Editing a nanobody against rice actin-depolymerizing factor 4

The starting design is a nanobody that sits against strands of actin-depolymerizing factor 4 from rice (Oryza sativa subsp. japonica), touching it with all three CDR loops and part of the framework. The structures and effects on binding described here are presumably reasonable guesses from a structure prediction model, and none has been measured.

Target sequence: MANSSSGVAIHDDCKLKFNELQSKRMHRFITFMMDNKGKEIIVDKIGDRTTSYEDFTSSLPEGDCRFAIYDFDFLTAEDVPKSRIFYILWSPDNAKVRSKMLYASSNERFKKELNGIQLEVQATDAGEISLDALKDRVK

Starting nanobody: EVQLVESGGGLVQPGGSLTLSCAASGFNIGGYTVAWYRQAPGKKRELVAFINPGGDERYMDSVKGRFTISRDNAKNSVYLQMNSLRAEDTAVYYCAAHSDTDDSSSWGQGTLVTVSS

The two are predicted to dock like this:
Amino acid sequence: MANSSSGVAIHDDCKLKFNELQSKRMHRFITFMMDNKGKEIIVDKIGDRTTSYEDFTSSLPEGDCRFAIYDFDFLTAEDVPKSRIFYILWSPDNAKVRSKMLYASSNERFKKELNGIQLEVQATDAGEISLDALKDRVK
Amino acid sequence: EVQLVESGGGLVQPGGSLTLSCAASGFNIGGYTVAWYRQAPGKKRELVAFINPGGDERYMDSVKGRFTISRDNAKNSVYLQMNSLRAEDTAVYYCAAHSDTDDSSSWGQGTLVTVSS
Repeated sequence: MANSSSGVAIHDDCKLKFNELQSKRMHRFITFMMDNKGKEIIVDKIGDRTTSYEDFTSSLPEGDCRFAIYDFDFLTAEDVPKSRIFYILWSPDNAKVRSKMLYASSNERFKKELNGIQLEVQATDAGEISLDALKDRVK
Repeated sequence: EVQLVESGGGLVQPGGSLTLSCAASGFNIGGYTVAWYRQAPGKKRELVAFINPGGDERYMDSVKGRFTISRDNAKNSVYLQMNSLRAEDTAVYYCAAHSDTDDSSSWGQGTLVTVSS
């Protein structure tokens, strides 16, 4: 029985900033983290539209988890410009077990609060969210 | 009804300038990625430039520095300012609005640009 009744709250800014990205494309990426007490998901970092992919991946810590949203732009084979909103559960191998468990148990409820996600990736290293990996998911 | 109408095409000398307009009706153009394409006689249609809802602008290499795309939400229109025109820019120019919500596209009828001395 999966249970997300752990009492982890979602700060209103998470949905507000996601909506700015989703509706108005104001941001390239948003990262989210648990607060210091592990009781609330809060906004961690926001990348503007000039942010490079390397800037985004560098914002993900090697030793801790994050949730992330990334607005991925691409061209189809017919030269149609499109974008897809990726939801990323970043859970690196070097993160503490307690942190991995907290993020994993909160993942489904948080994802549901961010209405408009188009693709989802769970990643333990940068290779799983490389540009090539994202491009393969939009095909 | 969703409609896009291009205007501003014409005959111009090499080195000259033109402004193309793409006026939308029936929807808010700012919520879409709007792209200009061109098709020269006997050639495949090619992407020229686009502007997305976030304001990101992209250009094909051959027009960078010469063409500028812009959007005016108050007029529900997108523009292509074409400067330093060359003979190879001669084509029918189309605008299209692309939706990421349902992957649909709306197209204009095209406007002819002829660059000739």

Numbering runs sequentially along each chain and follows no antibody scheme. At the center, the binder's T33 in CDR1, F50 in CDR2 and H98 in CDR3 gather around target P81, while framework residues Y37 and L47 meet target D79. Charged contacts flank this patch. Binder D56 forms salt bridges with target R28 and R49, and binder D100 and D103 engage target K82 and R84. Each round edits the running best, which at first is this design.

Round 1 makes the edit D100W in CDR3, and predicted affinity falls. The aspartate rests against target K82, hydrogen bonds to the backbone of S83 and forms a salt bridge with R84. Tryptophan keeps none of this and leans on target R25 instead, while binder D103 also loses its bridge to R84. A bulky ring seems a poor substitute for a small polar group along this strand.

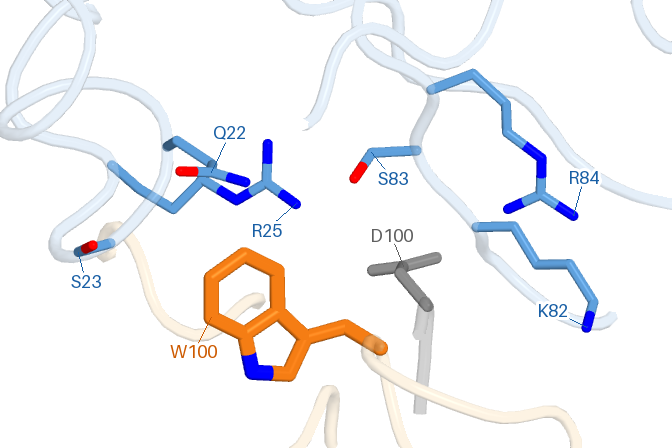
D100W near target R25, K82, S83 and R84, with the old side chain in gray, the new one in orange and target residues in blue. Throughout, dashed lines are the polar contacts of just the one model drawn; the discussion ignores those that don't recur across predictions.

Round 2 tries N28T+N52T+D56N+D100I, spread across the three CDRs, and the calculation disfavors it. The binder shifts on the target. Its N56 still touches target R49, but the salt bridges at this position are gone, and I100 trades the strand contacts for a graze of target S23 and R25. Binder R58 gains a bridge to target D73, while D103 loses its bridge to R84. No single edit can be blamed.

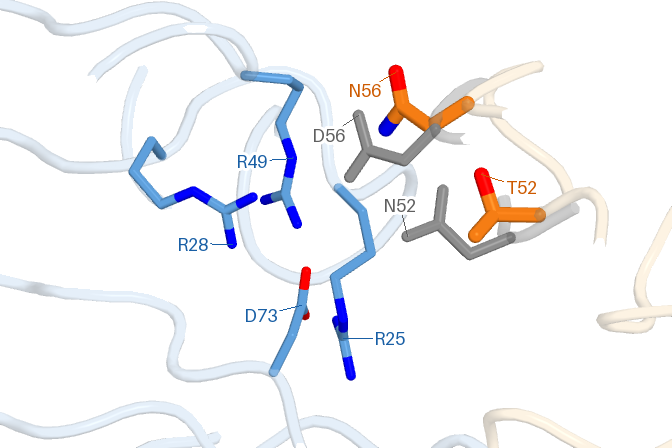
D56N and N52T with target R25, R28, R49 and D73.

In round 3, G30S+G31D+D56E+D100V is predicted to be tolerated, with no real change. Neither CDR1 edit makes a lasting contact. Glutamate at binder position 56 keeps the negative charge and the bridges to target R28 and R49, while V100 leaves the strand and only brushes target R25. The contacts do not explain why that loss costs so little. The starting design remains the running best.

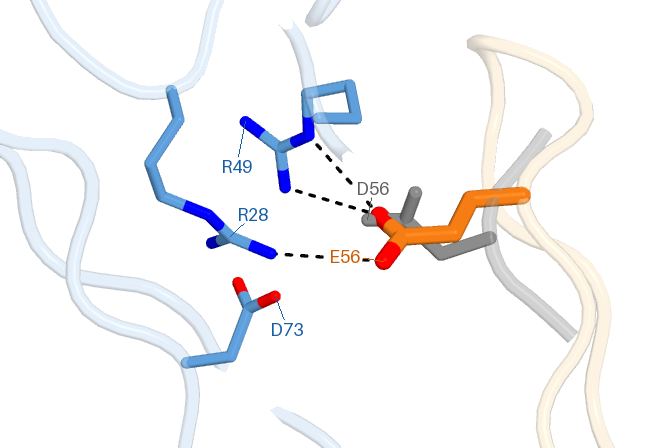
D56E with target R28, R49 and D73.

Round 4 combines N28T+N52T+D56E+D100V and is predicted to be harmful. The binder moves, bringing its T52 against target R25. Binder E56 now bridges only to target R49, V100 has no stable partner, and H98 and D103 lose hold of target P81 and R84, respectively. Since D56E and D100V are tolerated in round 3, suspicion falls on N28T or N52T, both also present in round 2.

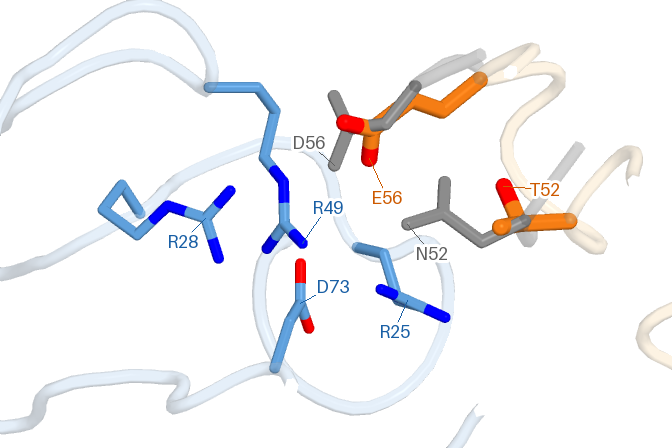
D56E and N52T with target R25, R28, R49 and D73.

Round 5 brings G30S+D56N+R58Y+D100I, and predicted affinity stays about level. The salt bridges from binder positions 56 and 100 disappear, but Y58 removes a positive charge that sits close to target R28. Binder I100 settles against target S23 and R25, and P53 and G54 pick up contacts with target K24. Gains and losses plausibly cancel, and the edits are not kept.

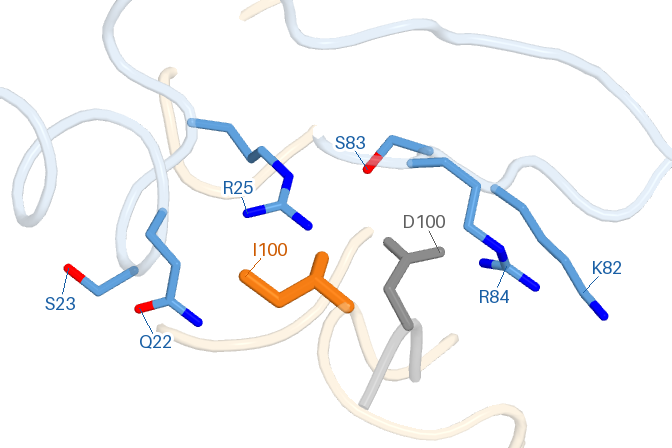
D100I with target S23, R25, K82, S83 and R84.

Round 6 tests N52T alone in CDR2, and it is predicted to be severely damaging. The original asparagine only skims target R49 and D73, yet with threonine the binder can no longer be placed with confidence. Such faint contacts do not explain so large an effect, though the result supports the suspicion that N52T contributes to the losses in rounds 2 and 4.

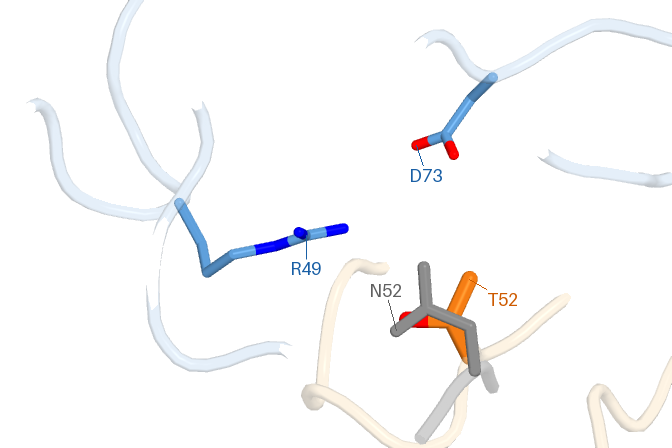
N52T with target R49 and D73.

Round 7 makes T33Q+P53I+D56N+D100N, and predicted affinity rises. Binder N56 replaces the salt bridges with hydrogen bonds to target R28 and R49, including the R49 backbone. N100 keeps the bond to the backbone of target S83 and adds hydrogen bonds with S83 and R84. Asparagine is about the size of aspartate but can donate hydrogen bonds as well as accept them, which may suit both sites.

Meanwhile, binder Q33 stays on target P81, joined by A35, and I53 rests against target R25. Binder N52 and S99 gain hydrogen bonds to target D73 and K82, respectively, although D103 loses its salt bridges. The credit belongs to the four edits together, and all carry forward as the new running best.

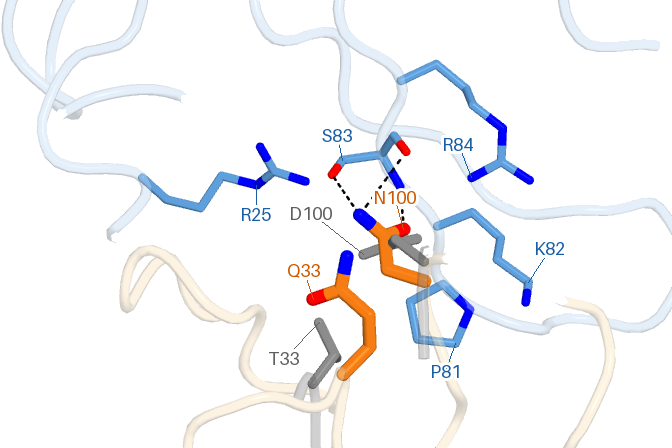
D100N and T33Q with target R25, P81, K82, S83 and R84.

Round 8 introduces R58Y in CDR2, which is predicted to be helpful. The arginine has no consistent partner in the running best, and the tyrosine just grazes target L75, so direct contacts explain little. Removing a positive charge near an arginine-rich part of the target may help. The edit joins the running best.

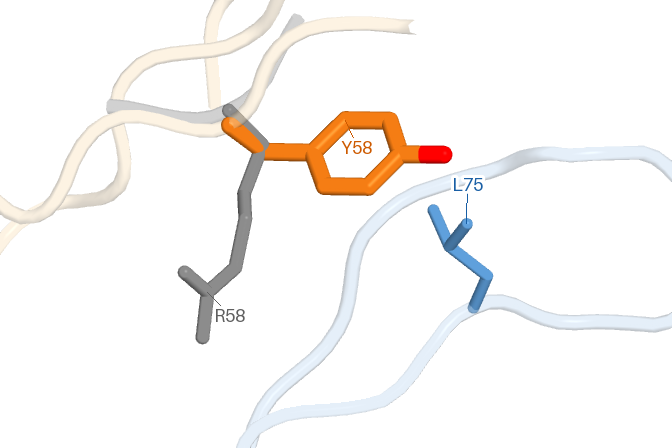
R58Y with target L75.

Round 9 returns to N52T, and the calculation strongly favors it. Binder N52 hydrogen bonds to target D73, whereas threonine nestles against that residue, and binder Q33 gains contact with target K82. This is the same edit that is so damaging in round 6. Its neighbors at 53, 56 and 58 have since changed, so the short, branched side chain may fit only in the remodeled setting. T52 is carried forward.

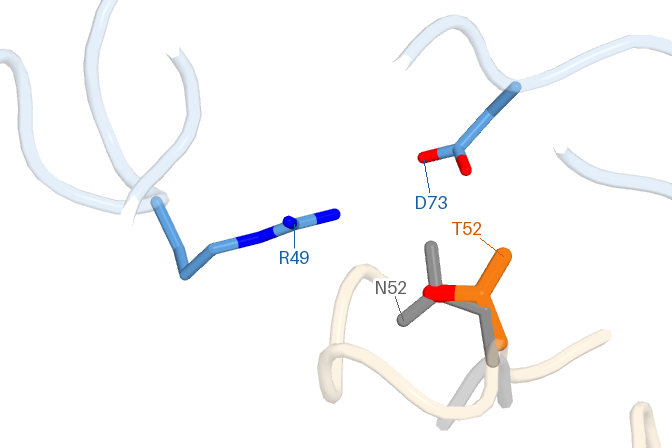
N52T beside target R49 and D73.

In round 10, G30S in CDR1 is predicted to be harmless but brings no gain. Neither glycine nor serine keeps in touch with the target, which fits the level results of rounds 3 and 5, where this edit also appears. Binder Q33 adds a hydrogen bond to target S83 without evident benefit, and the running best is unchanged.

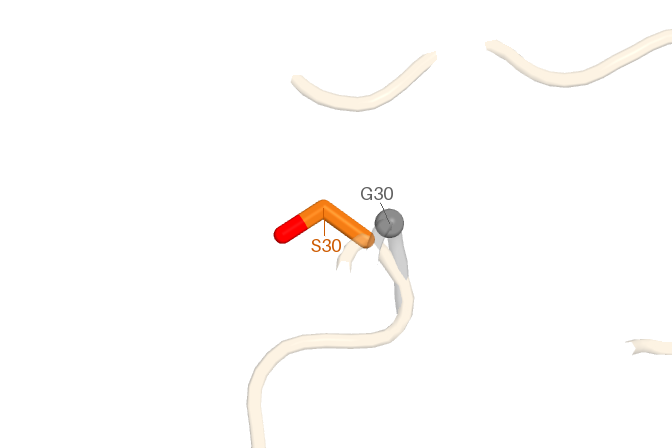
G30S, with no target residue close enough to draw.

Round 11 tries Q33W+N56S+H98W+N100S, and predicted affinity falls sharply. No reliable binding arrangement emerges, so only the old contacts offer clues. Binder Q33 and H98 both lie against target P81, where two tryptophans may be too crowded. The serines may also be too short to reproduce the hydrogen bonds of N56 and N100. These possibilities cannot be separated, and the edits are dropped.

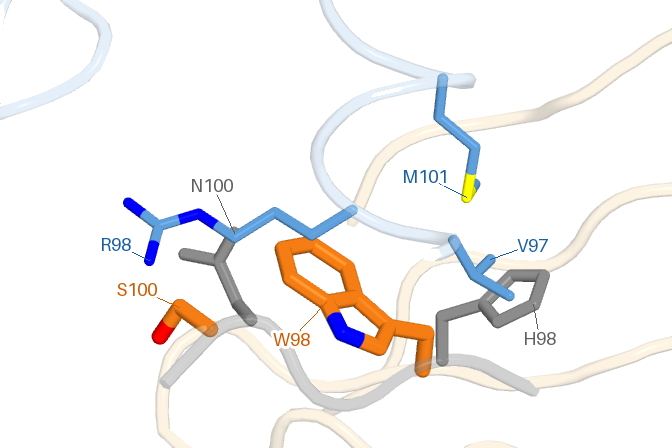
N100S and H98W, with the old binder laid onto the new pose, near target V97, R98 and M101.

Round 12 makes Y58P, which is predicted to be damaging. In the current running best, the tyrosine does more than when it first appears: it hydrogen bonds to target R28 and D73 and lies against D73. Proline makes none of these contacts and may also constrain the CDR2 backbone. Binder Q33, T52 and N100 lose contacts with target K82, D73 and R84, respectively, and gains elsewhere do not compensate. Y58 stays.

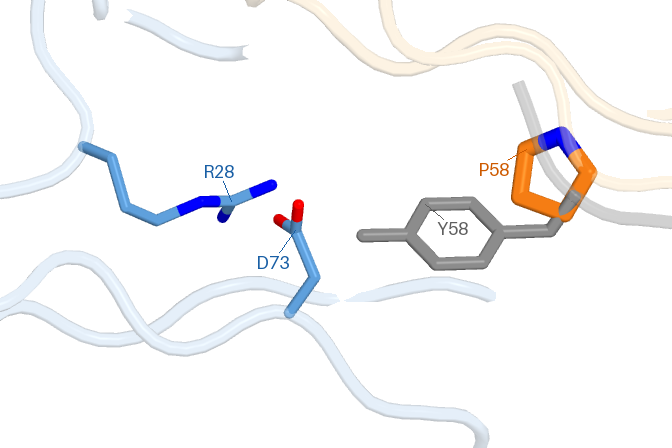
Y58P with target R28 and D73.

With D102N in CDR3, round 13 leaves predicted affinity about where it was. Both residues hydrogen bond to target K82 through their own backbone, so the side chain's charge seems to matter little. The running best keeps D102.

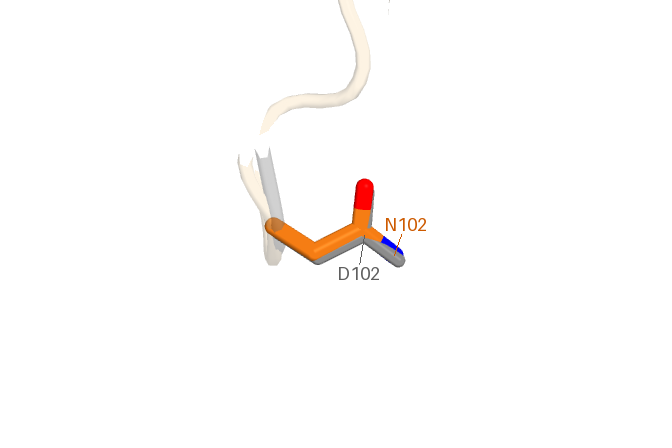
D102N, shown without target residues.

Round 14 tests H98I in CDR3, and the calculation disfavors it. Isoleucine touches target V80 and P81, as histidine does. The differences lie elsewhere: binder Q33 loses target K82 and T52 loses target D73, although N100 gains contact with S83. Swapping a flat ring for a branched side chain may nudge the other loops out of place, and H98 is retained.

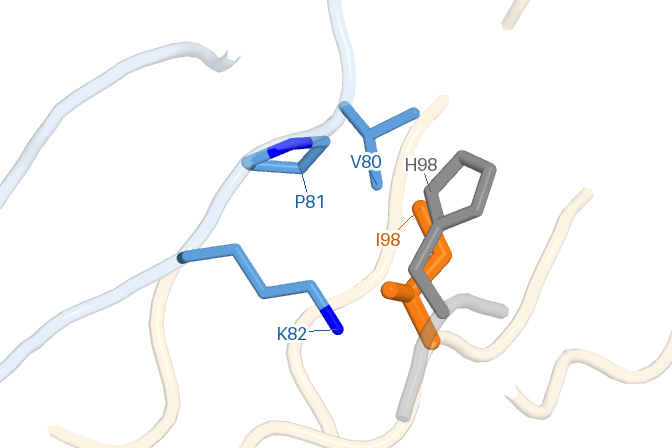
H98I with target V80, P81 and K82.

Round 15 combines F50W+N56E+H98E+N100W and is predicted to be very harmful. The binder has no dependable placement. The edits enlarge F50, which sits against target L75 and P81, put a charge beside the nonpolar target V80 and P81, and remove both hydrogen-bonding asparagines. Any of these could contribute, and none is kept.

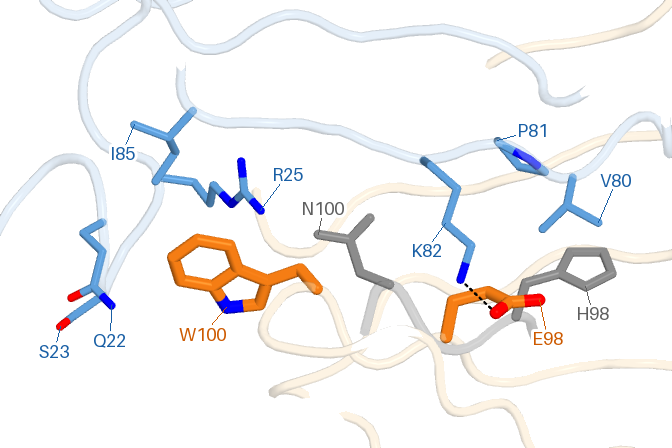
N100W and H98E with target R25, V80, P81 and K82.

Round 16 makes the single edit N56W in CDR2, and predicted affinity falls steeply. The asparagine hydrogen bonds to target R28 and R49, and with tryptophan the whole binding arrangement becomes uncertain. The large ring probably fits poorly here, and it lacks the side-chain oxygen that aspartate, glutamate and asparagine can all offer to arginine. N56 stays.

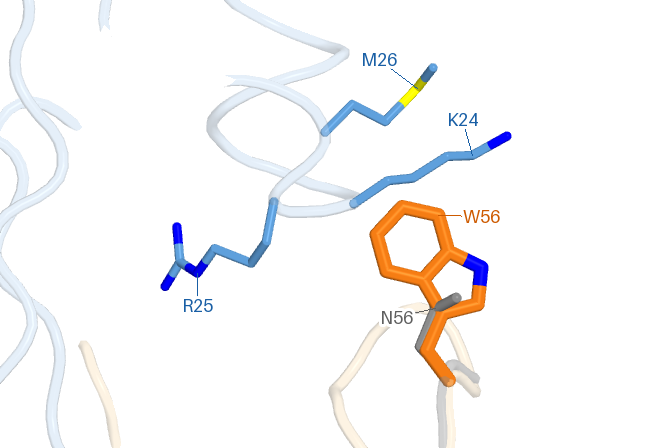
N56W, with the old binder laid onto the new pose, near target K24, R25 and M26.

The best design overall is the one from round 9, carrying T33Q+N52T+P53I+D56N+R58Y+D100N. Its predicted affinity is far above that of the start, and its interface is modeled with confidence.

Final nanobody: EVQLVESGGGLVQPGGSLTLSCAASGFNIGGYQVAWYRQAPGKKRELVAFITIGGNEYYMDSVKGRFTISRDNAKNSVYLQMNSLRAEDTAVYYCAAHSNTDDSSSWGQGTLVTVSS

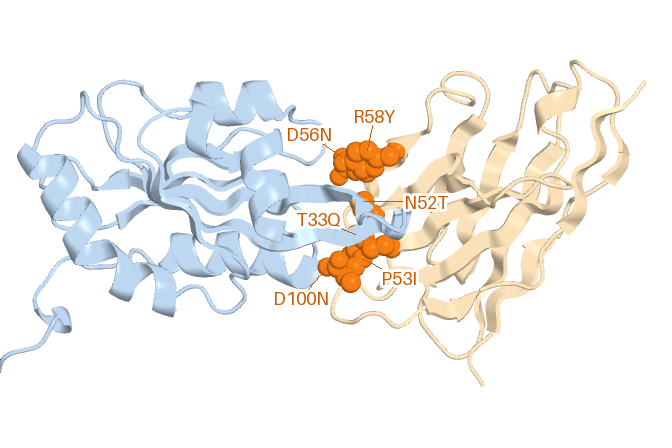
The final complex, with the target in pale blue, the binder in pale orange and side chains that differ from the start as orange spheres.

Against this target, the predictions favor a snug patch around its L75, V80 and P81, supplied by the binder's Q33, A35, L47, F50 and H98, with Y37 bonding to the backbone of target D79. Histidine is preferred to isoleucine at 98. On either side they favor compact polar side chains: binder N56 for target R28 and R49, and N100 for target S83 and R84, supported by backbone bonds from binder S99 and D102 to target K82. Tyrosine at binder position 58 suits target R28 and D73, and threonine at 52 suits D73, though only with the other retained edits in place.

The predictions argue against tryptophan at binder positions 56 and 100, proline at 58, and sweeping replacement of the central contacts, while the modest edits at 30 and 102 make little difference. Although this face of the target is rich in arginine, the favored design meets it with neutral hydrogen-bonding groups and close fit in place of salt bridges.